Q: The target is a nuclear transport factor 2 family protein from Actinomycetes: MPVPPTPADDFAAYLRSYTEESLDHRTSLEDVWDRYHLPDSDHTVNRRHRDRAASLNHLADWRADRSPYELQVHEVVADGRRAAARYTVSRTLLLQVRYNTEVAIFADIGDDGRIASTVSTARMTYGWGQPGDDTPEDDGRPANAGAAPREVDAAVYLTDFARLSSDPSAPLEESYDQYHAPNTVQYINGTAMRRQDVLQALAESRRKGTAYDLSFHSSVSQGLRFAARYTMAPAQGPRGVGDLEVFAFGQFAEDGRVSRLRSVMQTASGYWPA

The starting minibinder is: MKGFKSKEDLEKFVDEEFGLDMKTMKPSKYENAPEPKEQLKRLEKKLAKRGVTLEEFDEMLEEYFK

This is the structural model for those sequences.
């Protein structure tokens, strides 16, 4: 039986082959699952554990949907036995309207190349019936593959900026500019946020007294590119809004400031809003 | 256009239902969508109030983009 590509070597190829085999009615879902995952693999989807039986039931439901699909792998960051990716599976809702499932996933790869564990989140949106680039009107430049500046670290960036953002004595503009390149556009759930948009949101948060505590979970780095997973918890929680789960994909500029950032963000309590 | 006063009425309806901008052919917002079956059920009910079937609505969208 052919061995699939290792997730560490080519995680995008894994995503494509696993998706194709899962949707191929000629294959056994159990055989497909077991070919790609260790027997005791551990999976969390939207903060909920999903064992093998639940995973197989989900795949069966997905396979039973006979509408055509398209897979778009947007970005992958891999570091030895760890990988992270953001991808979209699109299916037809109407001839002119797609139903998009955007997934952000972190995976640990076992010694034999099969998946040992995943943590993922998925959000669903609509799109037009034509396959399209979900990249917004940013600078349109590809990620810079230049050498990493000394001591860049996604955990340090996220932790330090969250602390400065929550400190009412720290000037927001100076704090933002310390960590972000001048023309950086951030995308949160597909929405472009330029410097002024981010500063306005942070100032509004300070005015409302909405402080967040950041709990860093993990990151993967590949040169200047990174993916990170963290939780933003309201310090006081006054409105019953739960934690924000964030899967961030970014890149550092050569000077150590973030030059690209795209996040998939969901509330922990209401992953699928009613 | 059956069930809609104008192209603008249709454009507004699509934007409200899907967060899709018919003029730019891009999403206008990226809010989470309900499950597909539930979305189609809700959409069908709203269209029925206008005297429009799902099939007729789909044809209107196709015609708009010709």
């Amino acid at each position: 039986m052919p061995v699939p590509p290792t997730p560490a070597d080519d995680f995008a190829a894994y995503l494509r082959s696993y998706t194709e085999e899962s949707l191929d009615h000629r294959t056994s879902l159990e055989d497909v699952w077991d070919r790609y995952h260790l027997p005791d693999s551990d999976h969390t989807v939207n903060r909920r554990h999903r064992d093998r039986a639940a995973s197989l039931n989900h795949l069966a439901d997905w396979r039973a949907d006979r509408s055509p699909y398209e897979l778009q792998v947007h970005e992958v960051v891999a570091d030895g036995r760890r990988a992270a990716a953001r991808y979209t599976v699109s299916r037809t809702l109407l001839l002119q309207v797609r139903y998009n499932t955007e997934v952000a996933i972190f995976a640990d790869i076992g010694d034999d190349g099969r998946i040992a564990s995943t943590v993922s989140t998925a959000r669903m949106t609509y799109g037009w019936g034509q396959p399209g680039d979900d990249t917004p009107e940013d600078d349109g430049r590809p990620a810079n593959a230049g050498a990493a500046p000394r001591e860049v670290d996604a955990a340090v960036y996220l932790t330090d900026f969250a602390r400065l953002s929550s400190d009412p004595s720290a000037p927001l503009e100076e704090s933002y500019d310390q960590y972000h390149a001048p023309n950086t556009v951030q995308y949160i759930n597909g929405t472009a946020m330029r410097r002024q948009d981010v500063l306005q949101a942070l100032a509004e948060s300070r005015r409302k007294g909405t402080a967040y505590d950041l709990s860093f979970h993990s990151s993967v780095s590949q040169g200047l590119r990174f993916a990170a997973r963290y939780t933003m918890a309201p310090a006081q929680g006054p409105r019953g809004v739960g934690d924000l789960e964030v899967f961030a994909f970014g890149q550092f500029a050569e000077d150590g400031r973030v030059s690209r950032l795209r996040s998939v963000m969901q509330t922990a309590s209401g992953y699928w809003p009613a | 256009m059956k069930g809609f006063k104008s192209k603008e009425d249709l454009e507004k309806f699509v934007d409200e239902e899907f967060g899709l901008d018919m003029k730019t052919m891009k999403p206008s917002k990226y809010e989470n969508a309900p499950e597909p079956k539930e979305q189609l059920k809700r959409l069908e009910k709203k269209l029925a109030k206008r005297g429009v079937t799902l099939e007729e609505f789909d044809e209107m969208l196709e015609e708009y983009f010709k």

Where do they meet?

A: On target strands and loops spanning Leu93 to Tyr99 and Arg123 to Trp128, plus Asn189, Gly190 and Gln266. The binder has 66 residues, so higher numbers always belong to the target, and every substitution is in the binder. All structures and binding effects here are computed estimates that only experiments could confirm.

Q: What happens with L20N and N32H?

A: The design is predicted to be strongly deleterious. Leu20 lies against Val97, Tyr126, Gly127 and Trp128, and Asn32 hydrogen-bonds to Gln266. The variant has no reliable placement, so its contacts cannot be compared. A polar amide may suit Leu20's hydrophobic surroundings poorly.

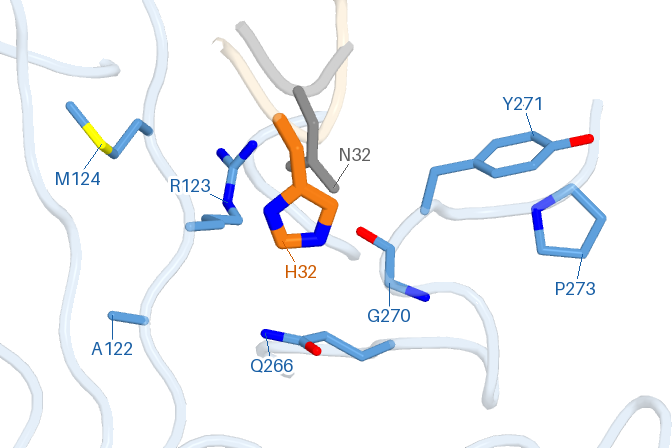
N32H near target Arg123 and Gln266, with the old side chain gray, the new one orange and target residues blue. Here and below, any dashes link polar atoms that lie close in one sampled model; the text counts only contacts that most of the models share.

Q: And M25K, E31N, E35R and F65L?

A: These are computed to be favorable and become the baseline. In the binder's long loop, Glu31 only grazes the target, whereas Asn31 hydrogen-bonds to Arg123 and pairs backbones with Met124, as Asn32 now does too. Lys25 and Leu65 keep contact with Trp128, Leu65 adds Gln96, and position 35 stays peripheral. The strand pairing may explain the gain, though no substitution is isolated.

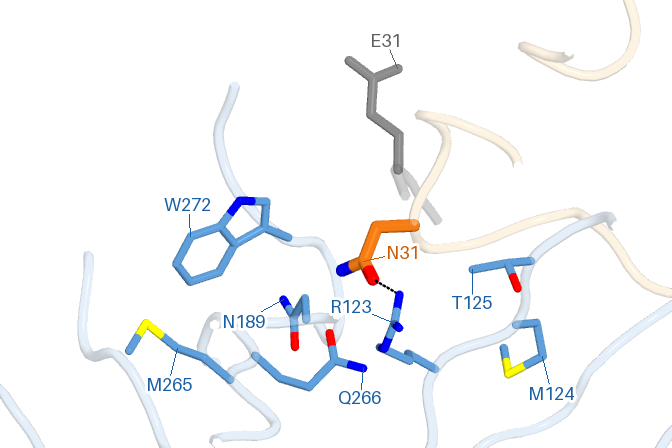
E31N beside target Arg123 and Met124.

Q: How about F18I with E62S?

A: That design is far less likely to bind, by the model. Phe18, in the first helix, spans Leu93, Val97 and Tyr126, but the smaller isoleucine reaches only Tyr126. Ser62 still meets Gln96. An underfilled hydrophobic patch is a plausible cause.

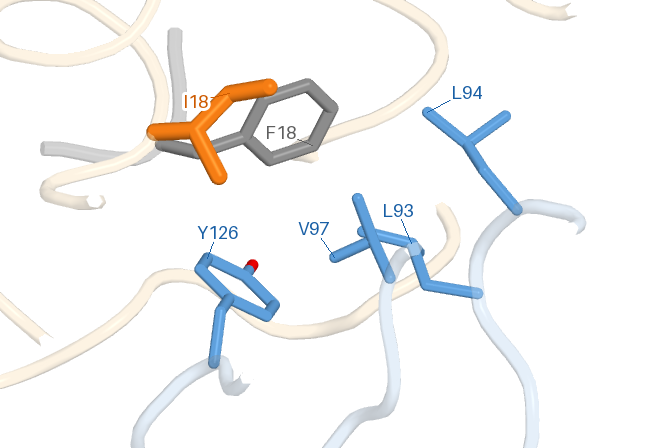
F18I among target Leu93, Val97 and Tyr126.

Q: What do M22L and N31D do?

A: They are computed to be unfavorable. Leu22 retains the Trp128 contact. Asp31 forms a salt bridge with Arg123 and a hydrogen bond to Asn189, but loses the Met124 backbone pairing, which the charge attraction may not make up for.

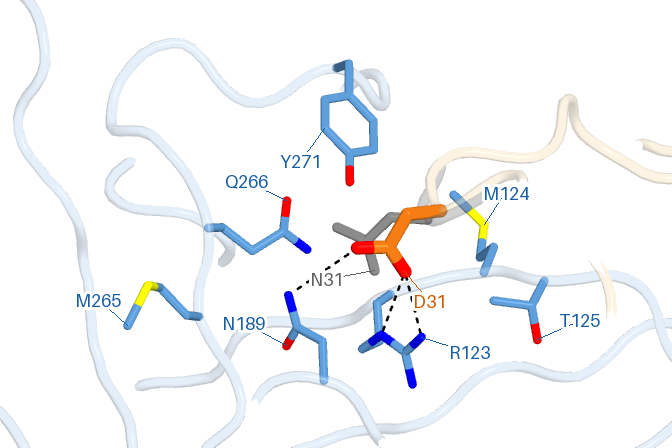
N31D near target Arg123 and Asn189.

Q: Take M22Y, K26A, N32Q and D58E together.

A: The result is inferior by the score. Tyr22 stays against Trp128, and position 26 loses only a glancing contact. Gln32 trades its Met124 pairing for bonds to Ala122 and Gln266. In the third helix, Glu58 lacks the bonds Asp58 makes to the Leu95 and Gln96 backbone, perhaps because it is too long.

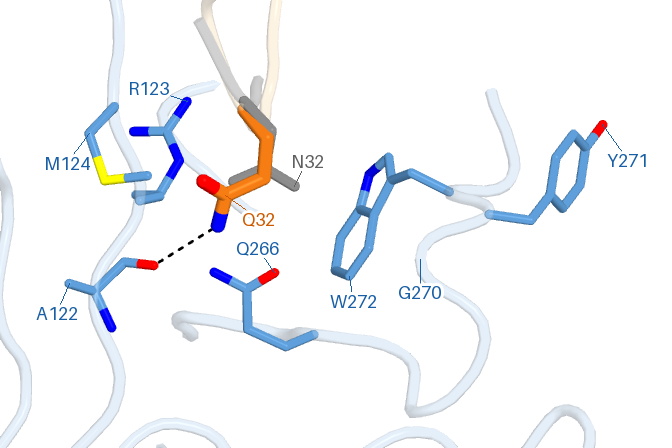
N32Q near target Ala122, Met124 and Gln266.

Q: What about Y30I and K41A?

A: The pair is predicted to be beneficial and is carried forward. Tyr30 only brushes the target strand, while Ile30 rests against Tyr126 and bonds to Thr125 through its backbone. A branched side chain often suits such extended geometry. Position 41 makes no lasting target contact either way. Arg35 also gains a salt bridge to the target's Asp61.

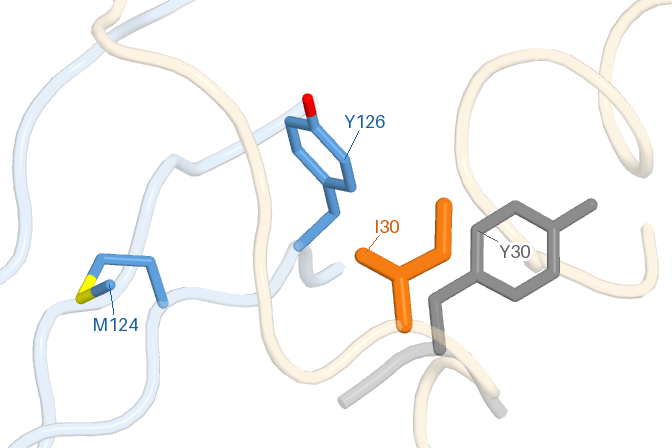
Y30I beside target Met124 and Tyr126.

Q: How do I30Y, N31D, R35E and L65F compare?

A: They make binding less likely, by the model. Tyr30 shifts toward Arg123, Gly190 and Thr191, and positions 31 and 32 both lose their Met124 pairing. Glu35 touches Met124 but forfeits the salt bridge, and Phe65 keeps Trp128 without Gln96.

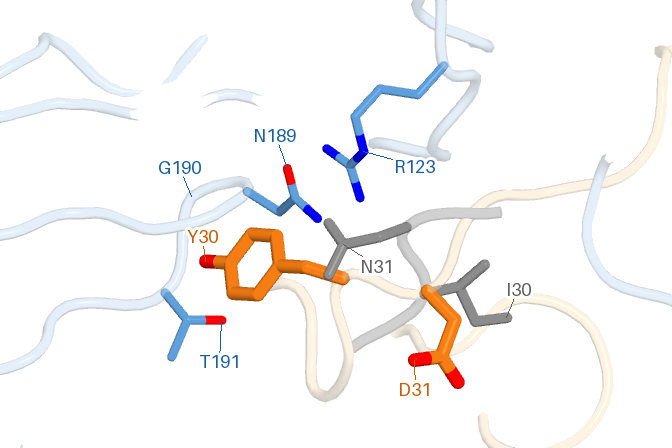
I30Y and N31D near target Arg123 and Gly190, with the old binder overlaid on the new pose.

Q: And N31V with P34W?

A: This is computed to be strongly unfavorable. Val31 touches Tyr126 but loses the bonds to Arg123 and Met124. Trp34 swaps proline's backbone bond to Tyr99 for one to Tyr126, and Ile30 loses its hold. Removing the rigid proline may help displace the loop.

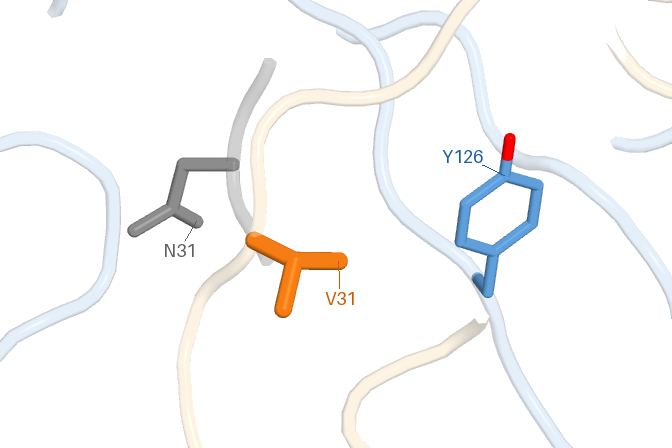
N31V beside target Tyr126, with the old binder overlaid on the new pose.

Q: What comes of I30Y, R35E, Q39L and L65F?

A: The design is far inferior by the score. The binder shifts, bringing Tyr30 against Tyr271, Trp272 and Pro273, and Leu39 against Trp272 as well as Tyr126. Glu35 has no salt bridge, and Phe65 leaves Gln96. Asn31 and Asn32 both lose their Met124 pairing, which the new aromatic contacts apparently cannot replace.

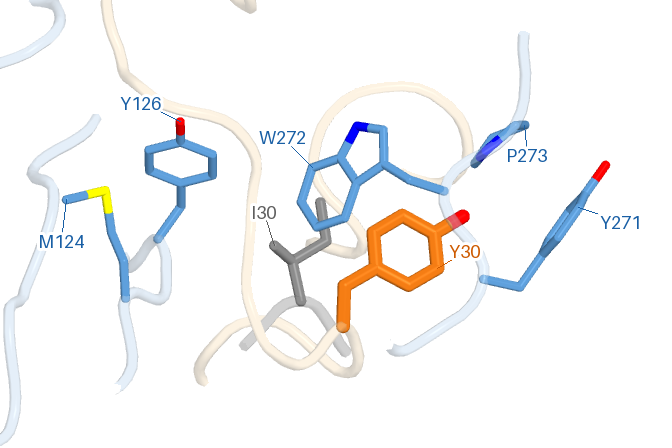
I30Y near target Tyr271, Trp272 and Pro273.

Q: And just I30Y and Q39L?

A: They are predicted to be deleterious. Leu39, in the second helix, preserves the Tyr126 contact, but Tyr30 loses isoleucine's hold on Thr125 and Tyr126, and Asn31 unpairs from Met124. Tyrosine seems to settle poorly into this strand.

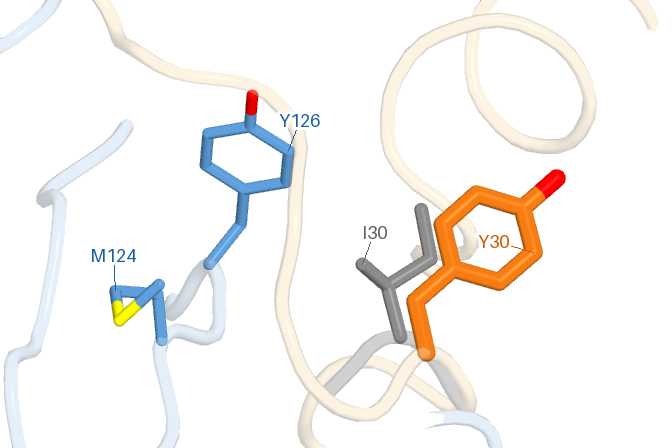
I30Y near target Met124 and Tyr126.

Q: How do P27A and N32L fare?

A: Binding is less likely, by the model. Ala27 loses a faint touch on Gly190. Leu32 keeps the Met124 pairing and moves from Tyr271 to Trp272, while Asn31 loses some contact with Arg123. These small differences do not clearly explain the outcome.

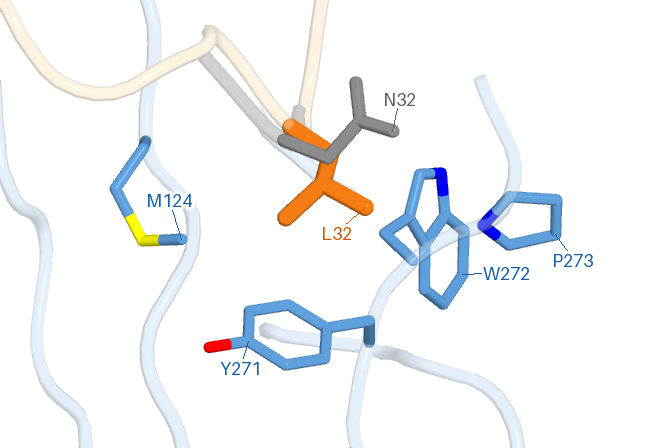
N32L near target Met124 and Trp272.

Q: What about F18M, N31R, D58E and L61P?

A: The combination is computed to be strongly unfavorable, with no dependable docking arrangement. It alters Phe18's hydrophobic contacts, Asn31's and Asp58's hydrogen bonds, and Leu61's contact with Gln96. Arg31 could repel Arg123, and proline could disrupt the third helix, but the causes cannot be separated.

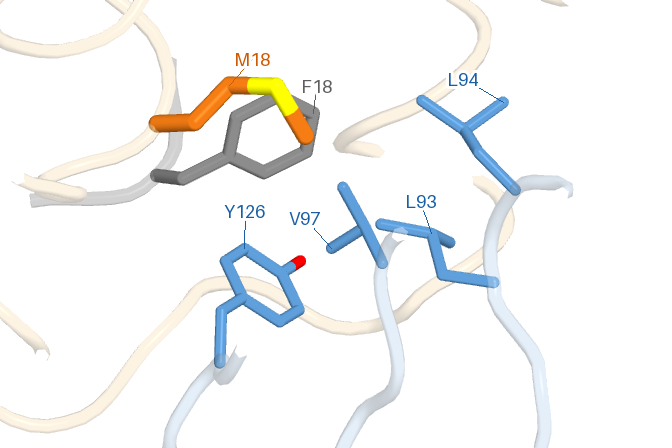
F18M among target Leu93, Val97 and Tyr126.

Q: And L20I with N31E?

A: That design is predicted to be strongly deleterious. Ile20 keeps Trp128 but loses Tyr126 and Gly127, suggesting that shape matters as well as hydrophobicity. Glu31 touches Trp272 and gives up the bonds to Arg123 and Met124.

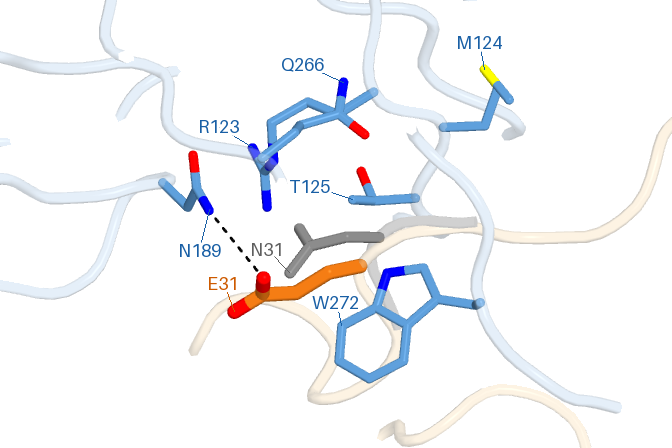
N31E near target Arg123, Met124 and Trp272.

Q: What do L43I and M60I do?

A: The design is superior by the score and becomes the baseline. Leu43 only skims Leu94, and neither new isoleucine, in the second and third helices, has a persistent target contact. Asn31 and Asn32 gain bonds to Gln266, while Arg35 loses its salt bridge. Any benefit is probably indirect, perhaps through helix packing.

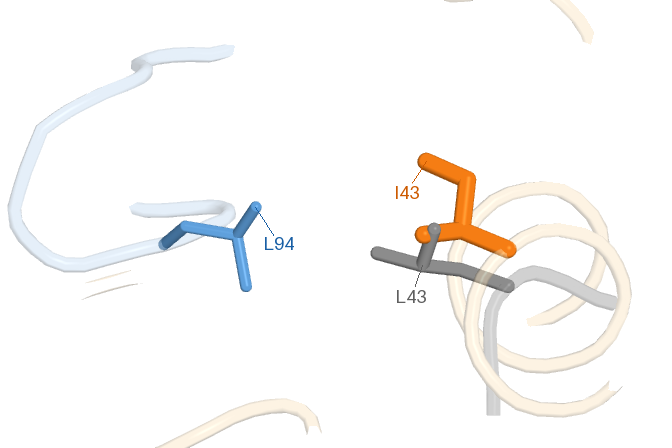
L43I near target Leu94.

Q: How about A33N and R35L?

A: They leave the binder far less likely to bind, by the model. Ala33 nestles among Tyr99, Met124 and Tyr126, making backbone bonds that the larger Asn33 loses. Arg35 lies along Trp272 and Ala274 and bonds to the Pro273 backbone, whereas Leu35 only grazes Tyr99. Crowding at position 33 may be pushing the loop away.

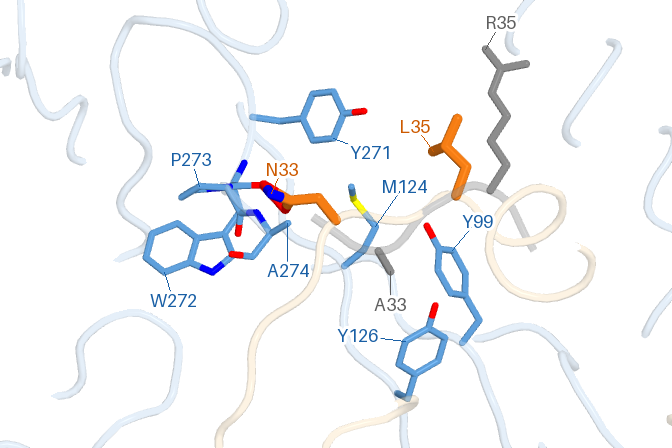
A33N and R35L near target Tyr99, Met124 and Trp272.

Q: And N32Q with P34L?

A: These are computed to be strongly unfavorable. The binder shifts, and Gln32 keeps the Met124 pairing but loses Gln266. Leu34 leaves Tyr99 for Arg123 and Met124, while Ser28 and Ile30 lose their bonds to Thr125. Again, replacing the proline accompanies a displaced loop.

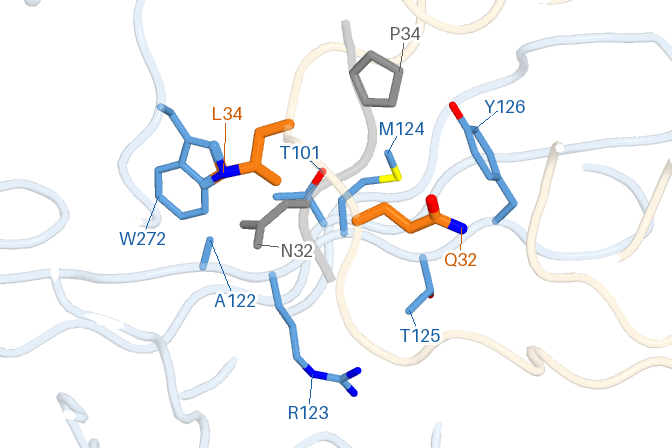
N32Q and P34L near target Arg123, Met124 and Tyr126.

Q: Which design is best overall?

A: The one carrying M25K, Y30I, E31N, E35R, K41A, L43I, M60I and F65L. It is far superior to the start by the score, with a confidently predicted interface: MKGFKSKEDLEKFVDEEFGLDMKTKKPSKINNAPRPKEQLARIEKKLAKRGVTLEEFDEILEEYLK

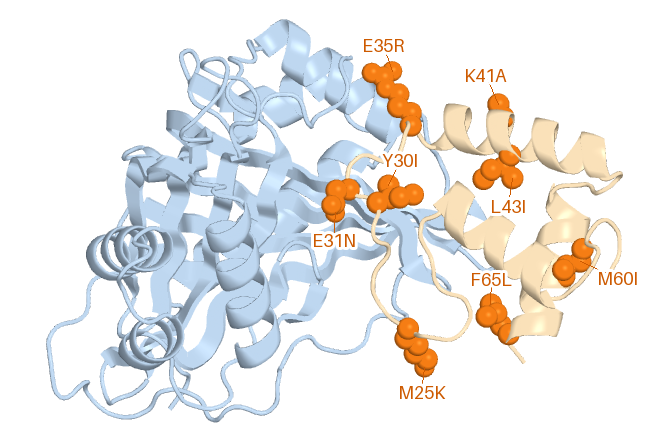
The final complex, with the target pale blue, the binder pale orange and side chains that differ from the start as orange spheres.

Q: What does this target want from a binder?

A: The predictions favor a loop paired with the strand from Arg123 to Tyr126: branched Ile30, short neutral amides at 31 and 32, small Ala33, rigid Pro34, and Arg35 reaching the target's tail. They also favor aromatic Phe18 and Leu20 covering the hydrophobic patch from Leu93 and Val97 to Trp128, with short Asp58 bonding to the Leu95 and Gln96 backbone.

Since substitutions come in groups, individual preferences are inferences. The predictions argue against tyrosine at 30, charge at 31, extra bulk at 32 or 33, replacing Pro34, and reshaping 18 or 20.